Substitutions in a minibinder against a CS domain-containing protein

The target is a CS domain-containing protein from Mesangiospermae.

Target sequence: MGDGEPALRPPPSEPNAGNGLDLEKYSWTQQLPEVNITVPIPEGTKSRFVVCEIKKDHLKVGLKGQLPIVDGELHKQVKVDDCFWSIEDGNTLSILLTKQNQMEWWKSVIKGDPEVDTQRVEPESSKLSDLDPETRQTVEKMMFDQRQKQMGLPTSDEMQNQETLKKFMAEHPEMDFSGAKIA

Starting binder sequence: PSPIVRAIIREFPGAEGVPPENVIYRTVAILERTGASKADTREALARLNEFLDRADERALRRRQ

Co-folded model of the target and the binder:
């Protein structure tokens, strides 16, 4: 491979179980406010040998005396003071990146790395079950309508209007509806 | 509108171009975190829906 990713990008990949990707050098998952990165490291690695530099727009991860495992510009900015790393299970470097913009999904961690298909990312639905029924119904309708619009399909209201008109037309077959439009 | 609703609505212009599902989920998270009343929640979601509809109209105009 040359100095970076191929000139033509492959299609976005389907997400892993955590709305991210399992890449050769690291795996990552995400939720709206944050990204979690896991990097395999040798068993027994001490923290003082870990290089994990988290900047607003850059991430450098590796072990002292070796080439960096990750060294690149972040896809989007992070809140540096709310980012952390730790060693888990003695063999995994775990990195939490807190997103600066907590209203968007990330397509990648590092610019130029393989991208996840954010249209197939699944929002966490368990928080919707905690809402009162009226609020949950409203949110679910809004979500459905937005997905319908993205696919060029009728929204909930448009479907209801079409059904109402269809019912009225069936009840008045003597009338001419050939010029009727549904807003 | 209440102070909670005003604070939420103030965020909407900064979300222009952000996928609508993200805006919806984040708005809900803010409402829950702030302990918004049912009335405030209803109003905030109505205002969010208006914002999303306006963004849709801009996208349609660009495609014409």
């Amino acid at each position: 491979m040359g100095d970076g990713e191929p000139a033509l990008r492959p299609p976005p990949s389907e997400p892993n179980a955590g709305n991210g990707l399992d890449l050769e050098k690291y795996s990552w998952t995400q939720q709206l406010p944050e990204v979690n990165i896991t990097v395999p490291i040798p068993e027994g690695t001490k923290s003082r040998f870990v290089v994990c530099e988290i900047k607003k727009d850059h991430l450098k991860v590796g072990l002292k005396g070796q080439l960096p495992i990750v060294d690149g510009e972040l896809h989007k900015q992070v809140k540096v003071d709310d980012c952390f790393w730790s060693i888990e299970d003695g063999n995994t470097l775990s990195i939490l990146l807190t997103k600066q913009n907590q209203m968007e999904w990330w397509k990648s961690v590092i610019k130029g790395d393989p991208e996840v298909d954010t249209q197939r990312v699944e929002p966490e639905s368990s928080k919707l079950s905690d809402l009162d029924p009226e609020t949950r119904q409203t949110v679910e309708k809004m979500m459905f309508d937005q997905r319908q619009k993205q696919m060029g399909l009728p929204t909930s209201d448009e479907m209801q209007n079409q059904e109402t008109l269809k019912k009225f037309m069936a009840e008045h077959p003597e009338m001419d509806f050939s010029g009727a439009k549904i807003a | 509108p209440s102070p909670i609703v005003r604070a939420i609505i103030r965020e909407f212009p900064g979300a222009e171009g952000v996928p609508p599902e993200n805006v919806i989920y984040r708005t809900v998270a803010i409402l829950e975190r702030t302990g918004a009343s049912k009335a405030d929640t209803r109003e905030a979601l109505a205002r969010l829906n208006e914002f999303l509809d306006r963004a849709d109209e801009r996208a349609l105009r660009r495609r014409q």

Nothing here is measured; every structure and outcome is a computed prediction.

Is the R26M mutant predicted to gain or lose affinity? Result: Neither, so the starting binder remains the parent sequence. Arg26, in the binder's second helix, hydrogen-bonds to target Gln102 and rests against Met103. Methionine gives up that bond but touches target Leu32, Met103 and Trp105, so added nonpolar contact may offset the loss.

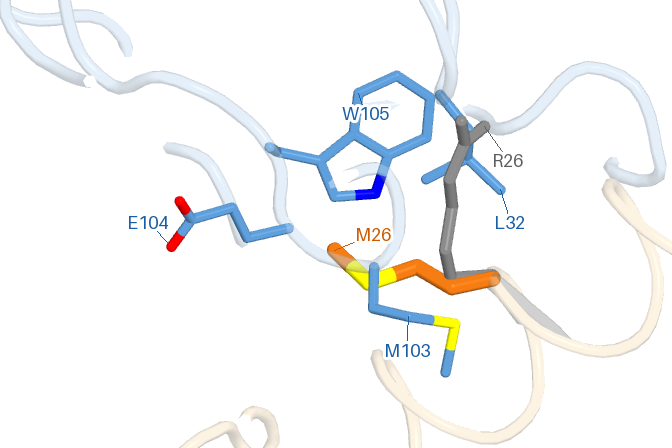
R26M beside target Leu32, Met103 and Trp105, with the old side chain gray, the new one orange and target residues blue. Only one of the repeated predictions is pictured each time, with dashes for its possible hydrogen bonds; some don't hold up in repeat predictions, and the text doesn't count them.

Does T41H weaken or strengthen the modelled association? Result: It does neither. Threonine and histidine both meet target Thr135 from the binder's third helix. Contacts from binder Val28 to target Val139 and binder Lys38 to target Asp132 disappear at no evident cost.

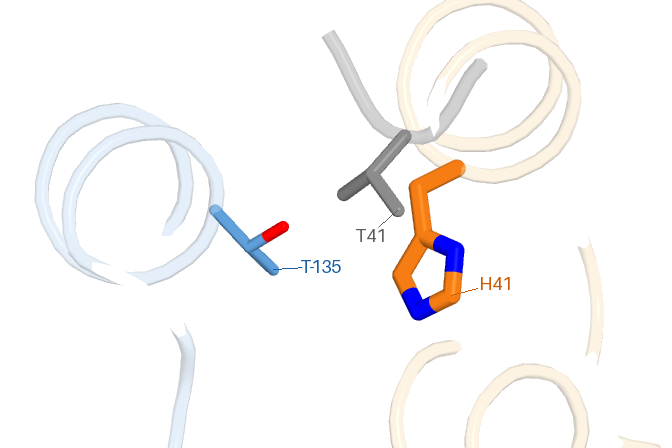
T41H beside target Thr135.

What is the predicted binding verdict on N22F? Result: Unfavorable, with weaker binding. Binder Asn22, in the second helix, lies among target loop residues and hydrogen-bonds to Trp105 and the Met103 backbone. A phenylalanine side chain cannot make those bonds, which may be why the mutant has no reliable placement on the target.

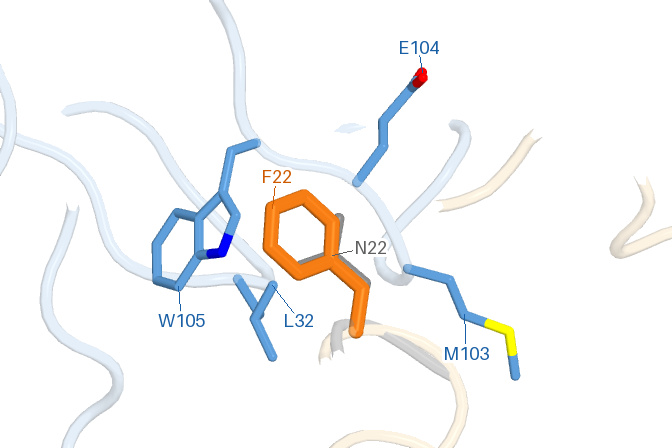
N22F laid onto the parent sequence's pose, with target Leu32, Met103, Glu104 and Trp105.

Is the L48H mutant expected to gain or lose affinity? Result: It loses a great deal. Leu48, in the binder's third helix, lies against target Met142. The mutant cannot be docked with confidence, plausibly because a polar ring is a poor partner for that nonpolar side chain.

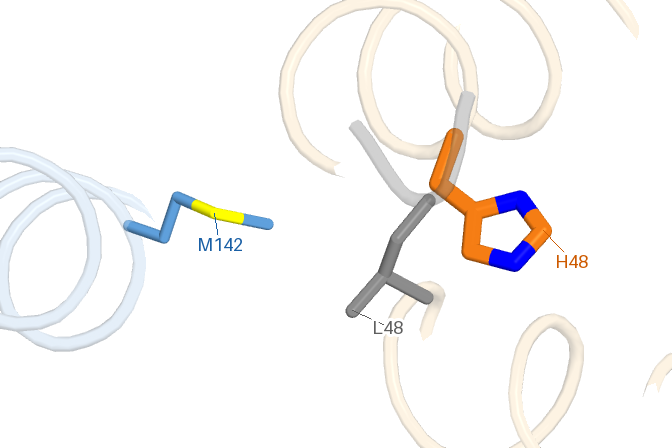
L48H laid onto the parent sequence's pose, with target Met142.

Does E32R weaken or strengthen the predicted association? Result: Neither. In the binder's second helix, arginine keeps glutamate's contact with target Leu131 and adds a salt bridge to Asp130. Other contacts come and go across the interface, perhaps cancelling any benefit.

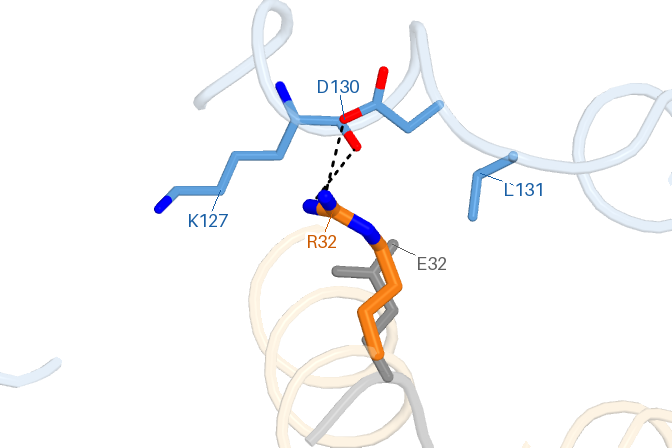
E32R with target Lys127, Asp130 and Leu131.

What is the computed verdict on Y25E? Result: Unfavorable, with far weaker predicted binding. From the binder's second helix, Tyr25 reaches target Leu32, Pro123, Leu128 and Met143. Glutamate yields no dependable complex, probably because it replaces a broad ring with a charge in a hydrophobic patch.

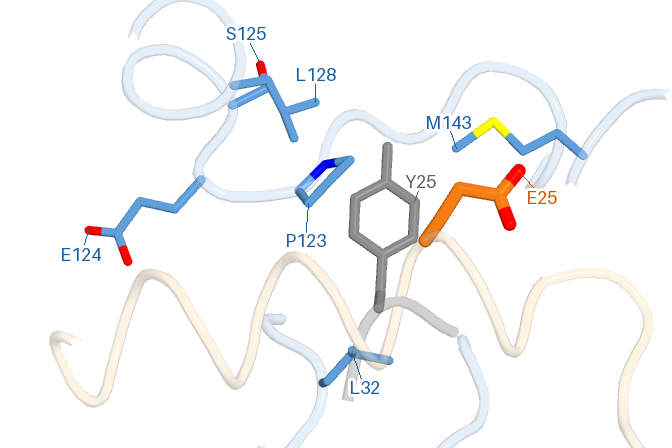
Y25E with target Leu32, Pro123, Leu128 and Met143.

Does the N22W mutant gain or lose predicted affinity? Result: It loses affinity. Tryptophan leaves the site that binder Asn22 occupies and lies along target Gln119 through Pro123. That new surface apparently cannot repay the lost hydrogen bonds to target Met103 and Trp105.

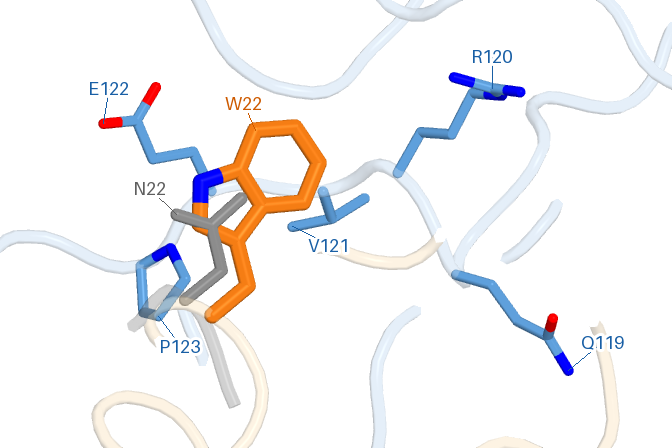
N22W with target Gln119 through Pro123.

Does D56H weaken or strengthen the modelled association? Result: It strengthens it, and this mutant becomes the parent sequence. Asp56, in the binder's third helix, forms a salt bridge with target Lys149. Histidine stays against that lysine without the bridge, while binder Arg26 gains contact with target Leu32. A ring along lysine's hydrocarbon stem may be worth more here than a charge pair.

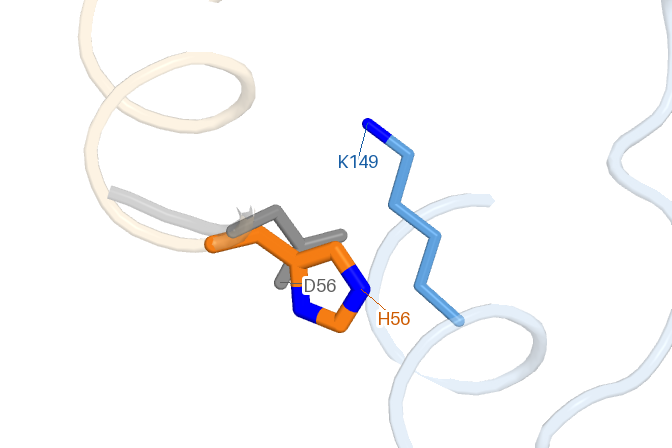
D56H beside target Lys149.

What is the predicted binding verdict on A29Y? Result: Favorable, with stronger binding, so the substitution is carried forward. Ala29, in the binder's second helix, has no lasting contact with the target, whereas tyrosine reaches target Pro33. Aromatic rings often stack well on proline, a likely source of the gain. Binder Asn22 also picks up a hydrogen bond to the target Met103 backbone, while binder Arg26 loses touch with target Leu32 and Pro33.

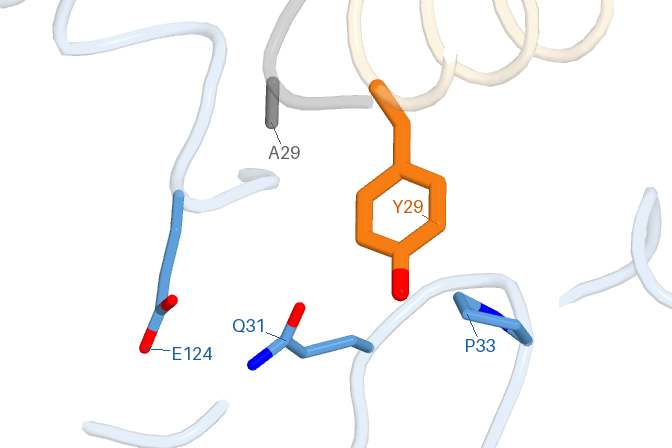
A29Y with target Gln31, Pro33 and Glu124.

Is the E11V mutant expected to gain or lose affinity? Result: It loses affinity. Glutamate and valine both touch target Met103 from the binder's first helix, but the mutant loses the contact between binder Ala15 and that methionine. Valine branches close to the backbone and may disturb the local fit.

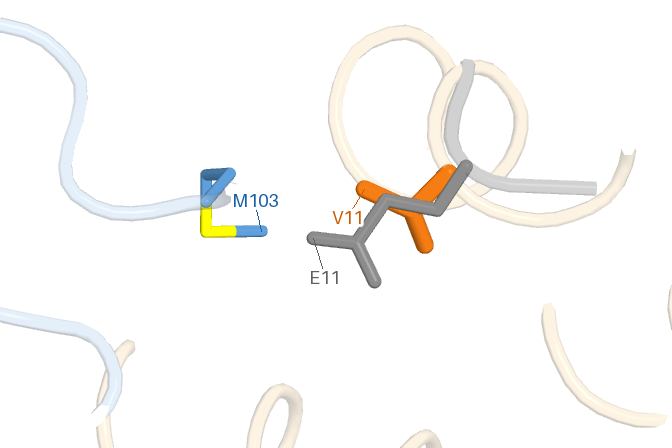
E11V beside target Met103.

Does A15T weaken or strengthen the computed association? Result: It weakens it. Ala15, in the binder's first helix, sits against target Met103, whereas threonine only grazes it. The larger, branched side chain may prevent the close approach that alanine allows.

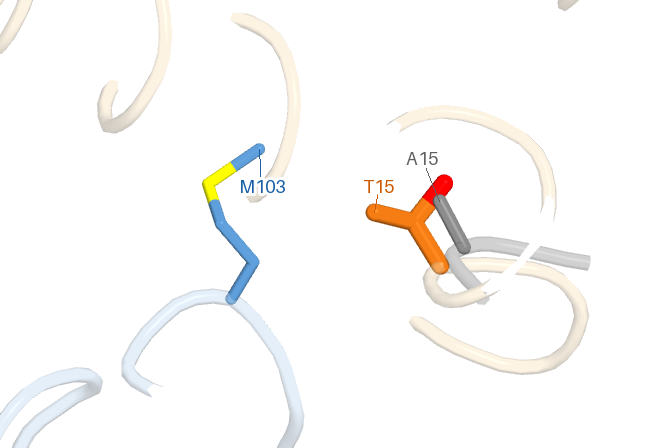
A15T beside target Met103.

What is the modelled binding verdict on R26W? Result: Favorable, with stronger binding, and the substitution joins the parent sequence. Tryptophan drops binder Arg26's hydrogen bond to target Gln102 but still lies against Gln102 and Met103. Since methionine here makes no difference in the starting binder, the benefit may come from a broad, flat ring more than from removing the charge.

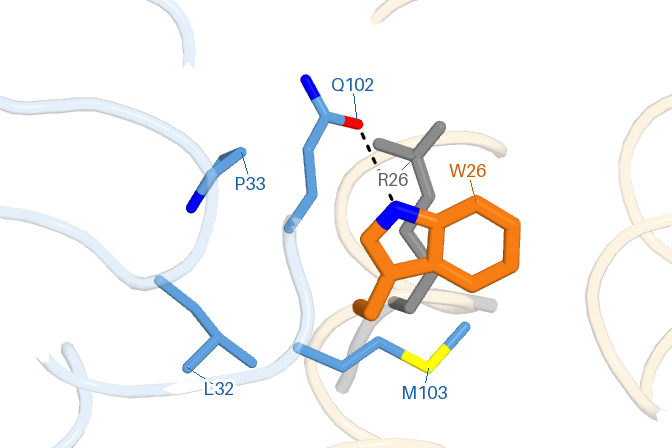
R26W with target Leu32, Pro33, Gln102 and Met103.

Does the R33Y mutant gain or lose predicted affinity? Result: It loses heavily. Arg33, in the binder's second helix, has no consistent partner on the target, yet tyrosine leaves the binder without a trustworthy placement. The contacts do not explain this result.

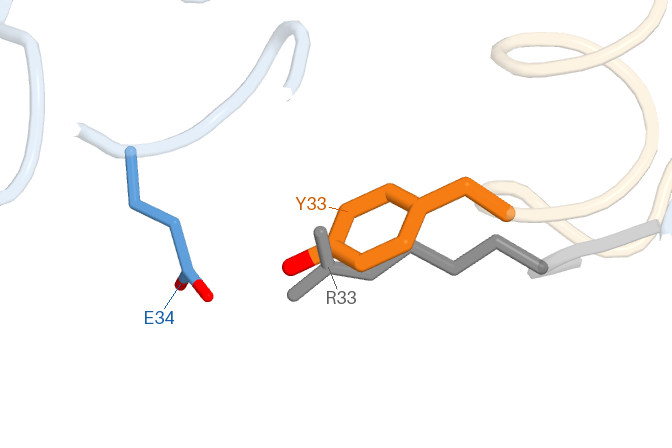
R33Y with target Glu34.

Does P20Y weaken or strengthen the modelled association? Result: It weakens it greatly. Pro20, in the binder's second helix, touches target Gln146. Tyrosine also reaches target Met143, Arg147 and Gln150, but the binder shifts and its Asn22 parts from target Leu32. The extra bulk seems to push the binder out of a better fit.

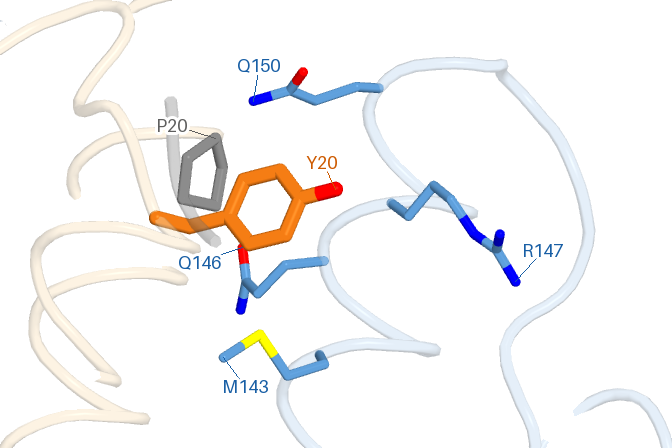
P20Y with target Met143, Gln146, Arg147 and Gln150.

What is the predicted binding verdict on N22P? Result: Unfavorable, with much weaker binding. Proline keeps the contact with target Leu32 but cannot donate a hydrogen bond to the Met103 backbone, and it may strain the binder's helix. New links from binder Glu21 to target Arg147 and binder Tyr25 to target Ser125 do not compensate.

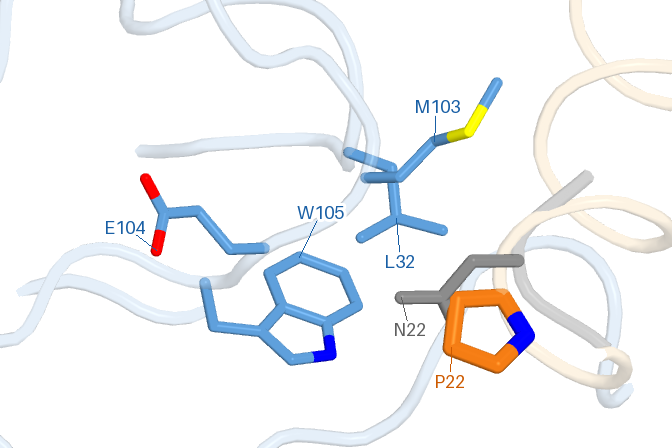
N22P with target Leu32, Met103, Glu104 and Trp105.

Is the I30Q mutant expected to gain or lose affinity? Result: It gains affinity and becomes the parent sequence. Ile30, in the binder's second helix, merely brushes target Gln102, whereas glutamine hydrogen-bonds to it. Giving that polar amide a matching partner probably accounts for the gain.

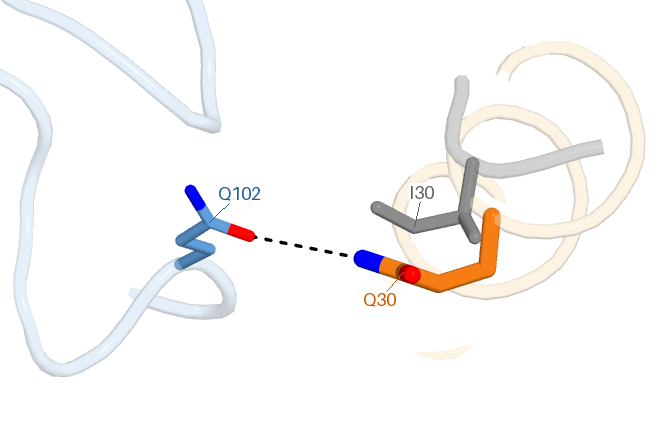
I30Q beside target Gln102.

Does N22F, made in this parent sequence, weaken or strengthen the predicted association? Result: It weakens it sharply. Binder Asn22 touches target Leu32 and hydrogen-bonds to Trp105 and the Met103 backbone, while phenylalanine holds no stable contact. The substitutions carried forward apparently cannot stand in for this small polar anchor.

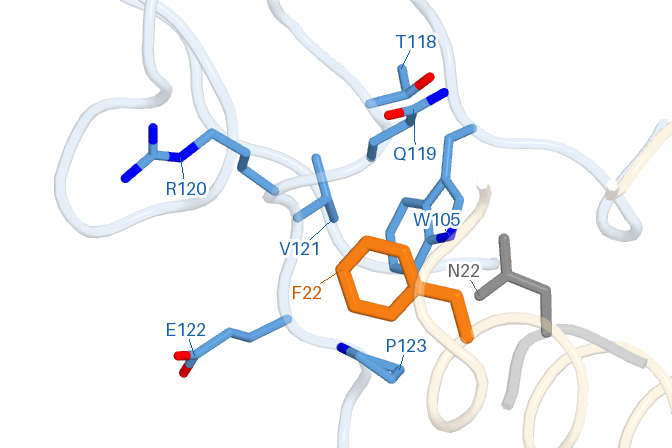
N22F with target Trp105 and Thr118 through Pro123.

What is the computed binding verdict on H56W? Result: Indifferent, with no real change, so the binder keeps His56. Both rings rest against target Lys149, which suggests that histidine already supplies the useful contact.

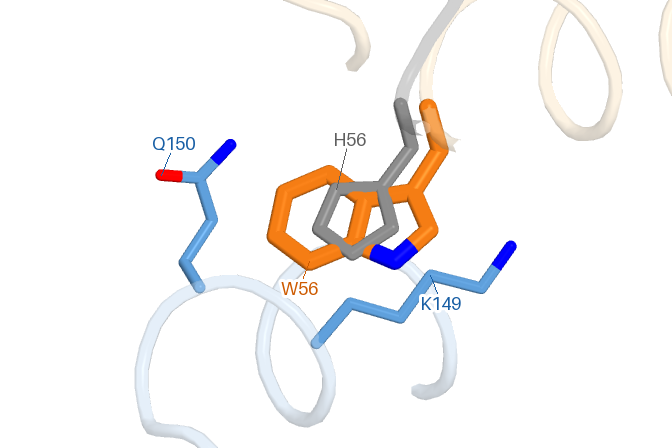
H56W with target Lys149 and Gln150.

The best design overall carries R26W, A29Y, I30Q and D56H. It is predicted to bind far better than the starting binder, and its interface is modelled with confidence.

Final binder sequence: PSPIVRAIIREFPGAEGVPPENVIYWTVYQLERTGASKADTREALARLNEFLDRAHERALRRRQ

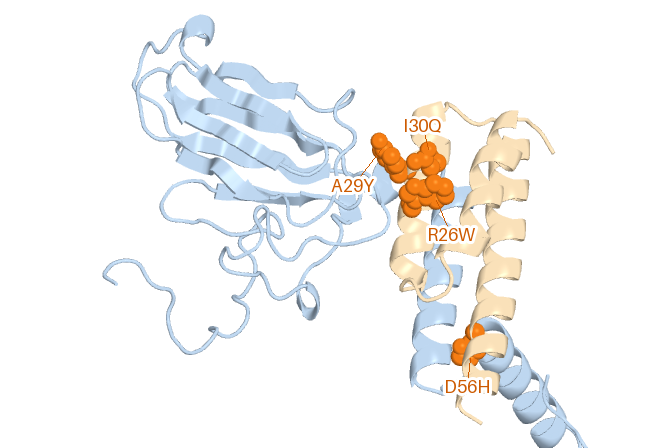
The whole final complex, with the target pale blue, the binder pale orange and the side chains that differ from the start as orange spheres.

Against this target, the predictions favor a hydrophobic center built from the binder's second and third helices. Binder Ile24, Tyr25, Val28, Leu45 and Leu48 cover target Leu128, Leu131, Val139, Met142 and Met143. Facing the target's loops, they favor a small Ala15 against target Met103, an Asn22 amide bonded to target Trp105 and the Met103 backbone, and a Gln30 amide bonded to target Gln102. Rings suit binder position 26 beside target Gln102 and Met103, position 29 on target Pro33, and position 56 on target Lys149. Binder Glu21, Arg42 and Asp53 form salt bridges with target Arg147, Glu134 and Lys149, respectively, though no mutant tests them directly.

The predictions argue against a charge at binder position 25, a polar ring at 48, large rings or proline at 22, tyrosine at 20 or 33, and side chains that branch near the backbone at 11 or 15. Added contacts alone do not ensure better predicted binding, especially when they cost the binder its placement or its Asn22 hydrogen bonds.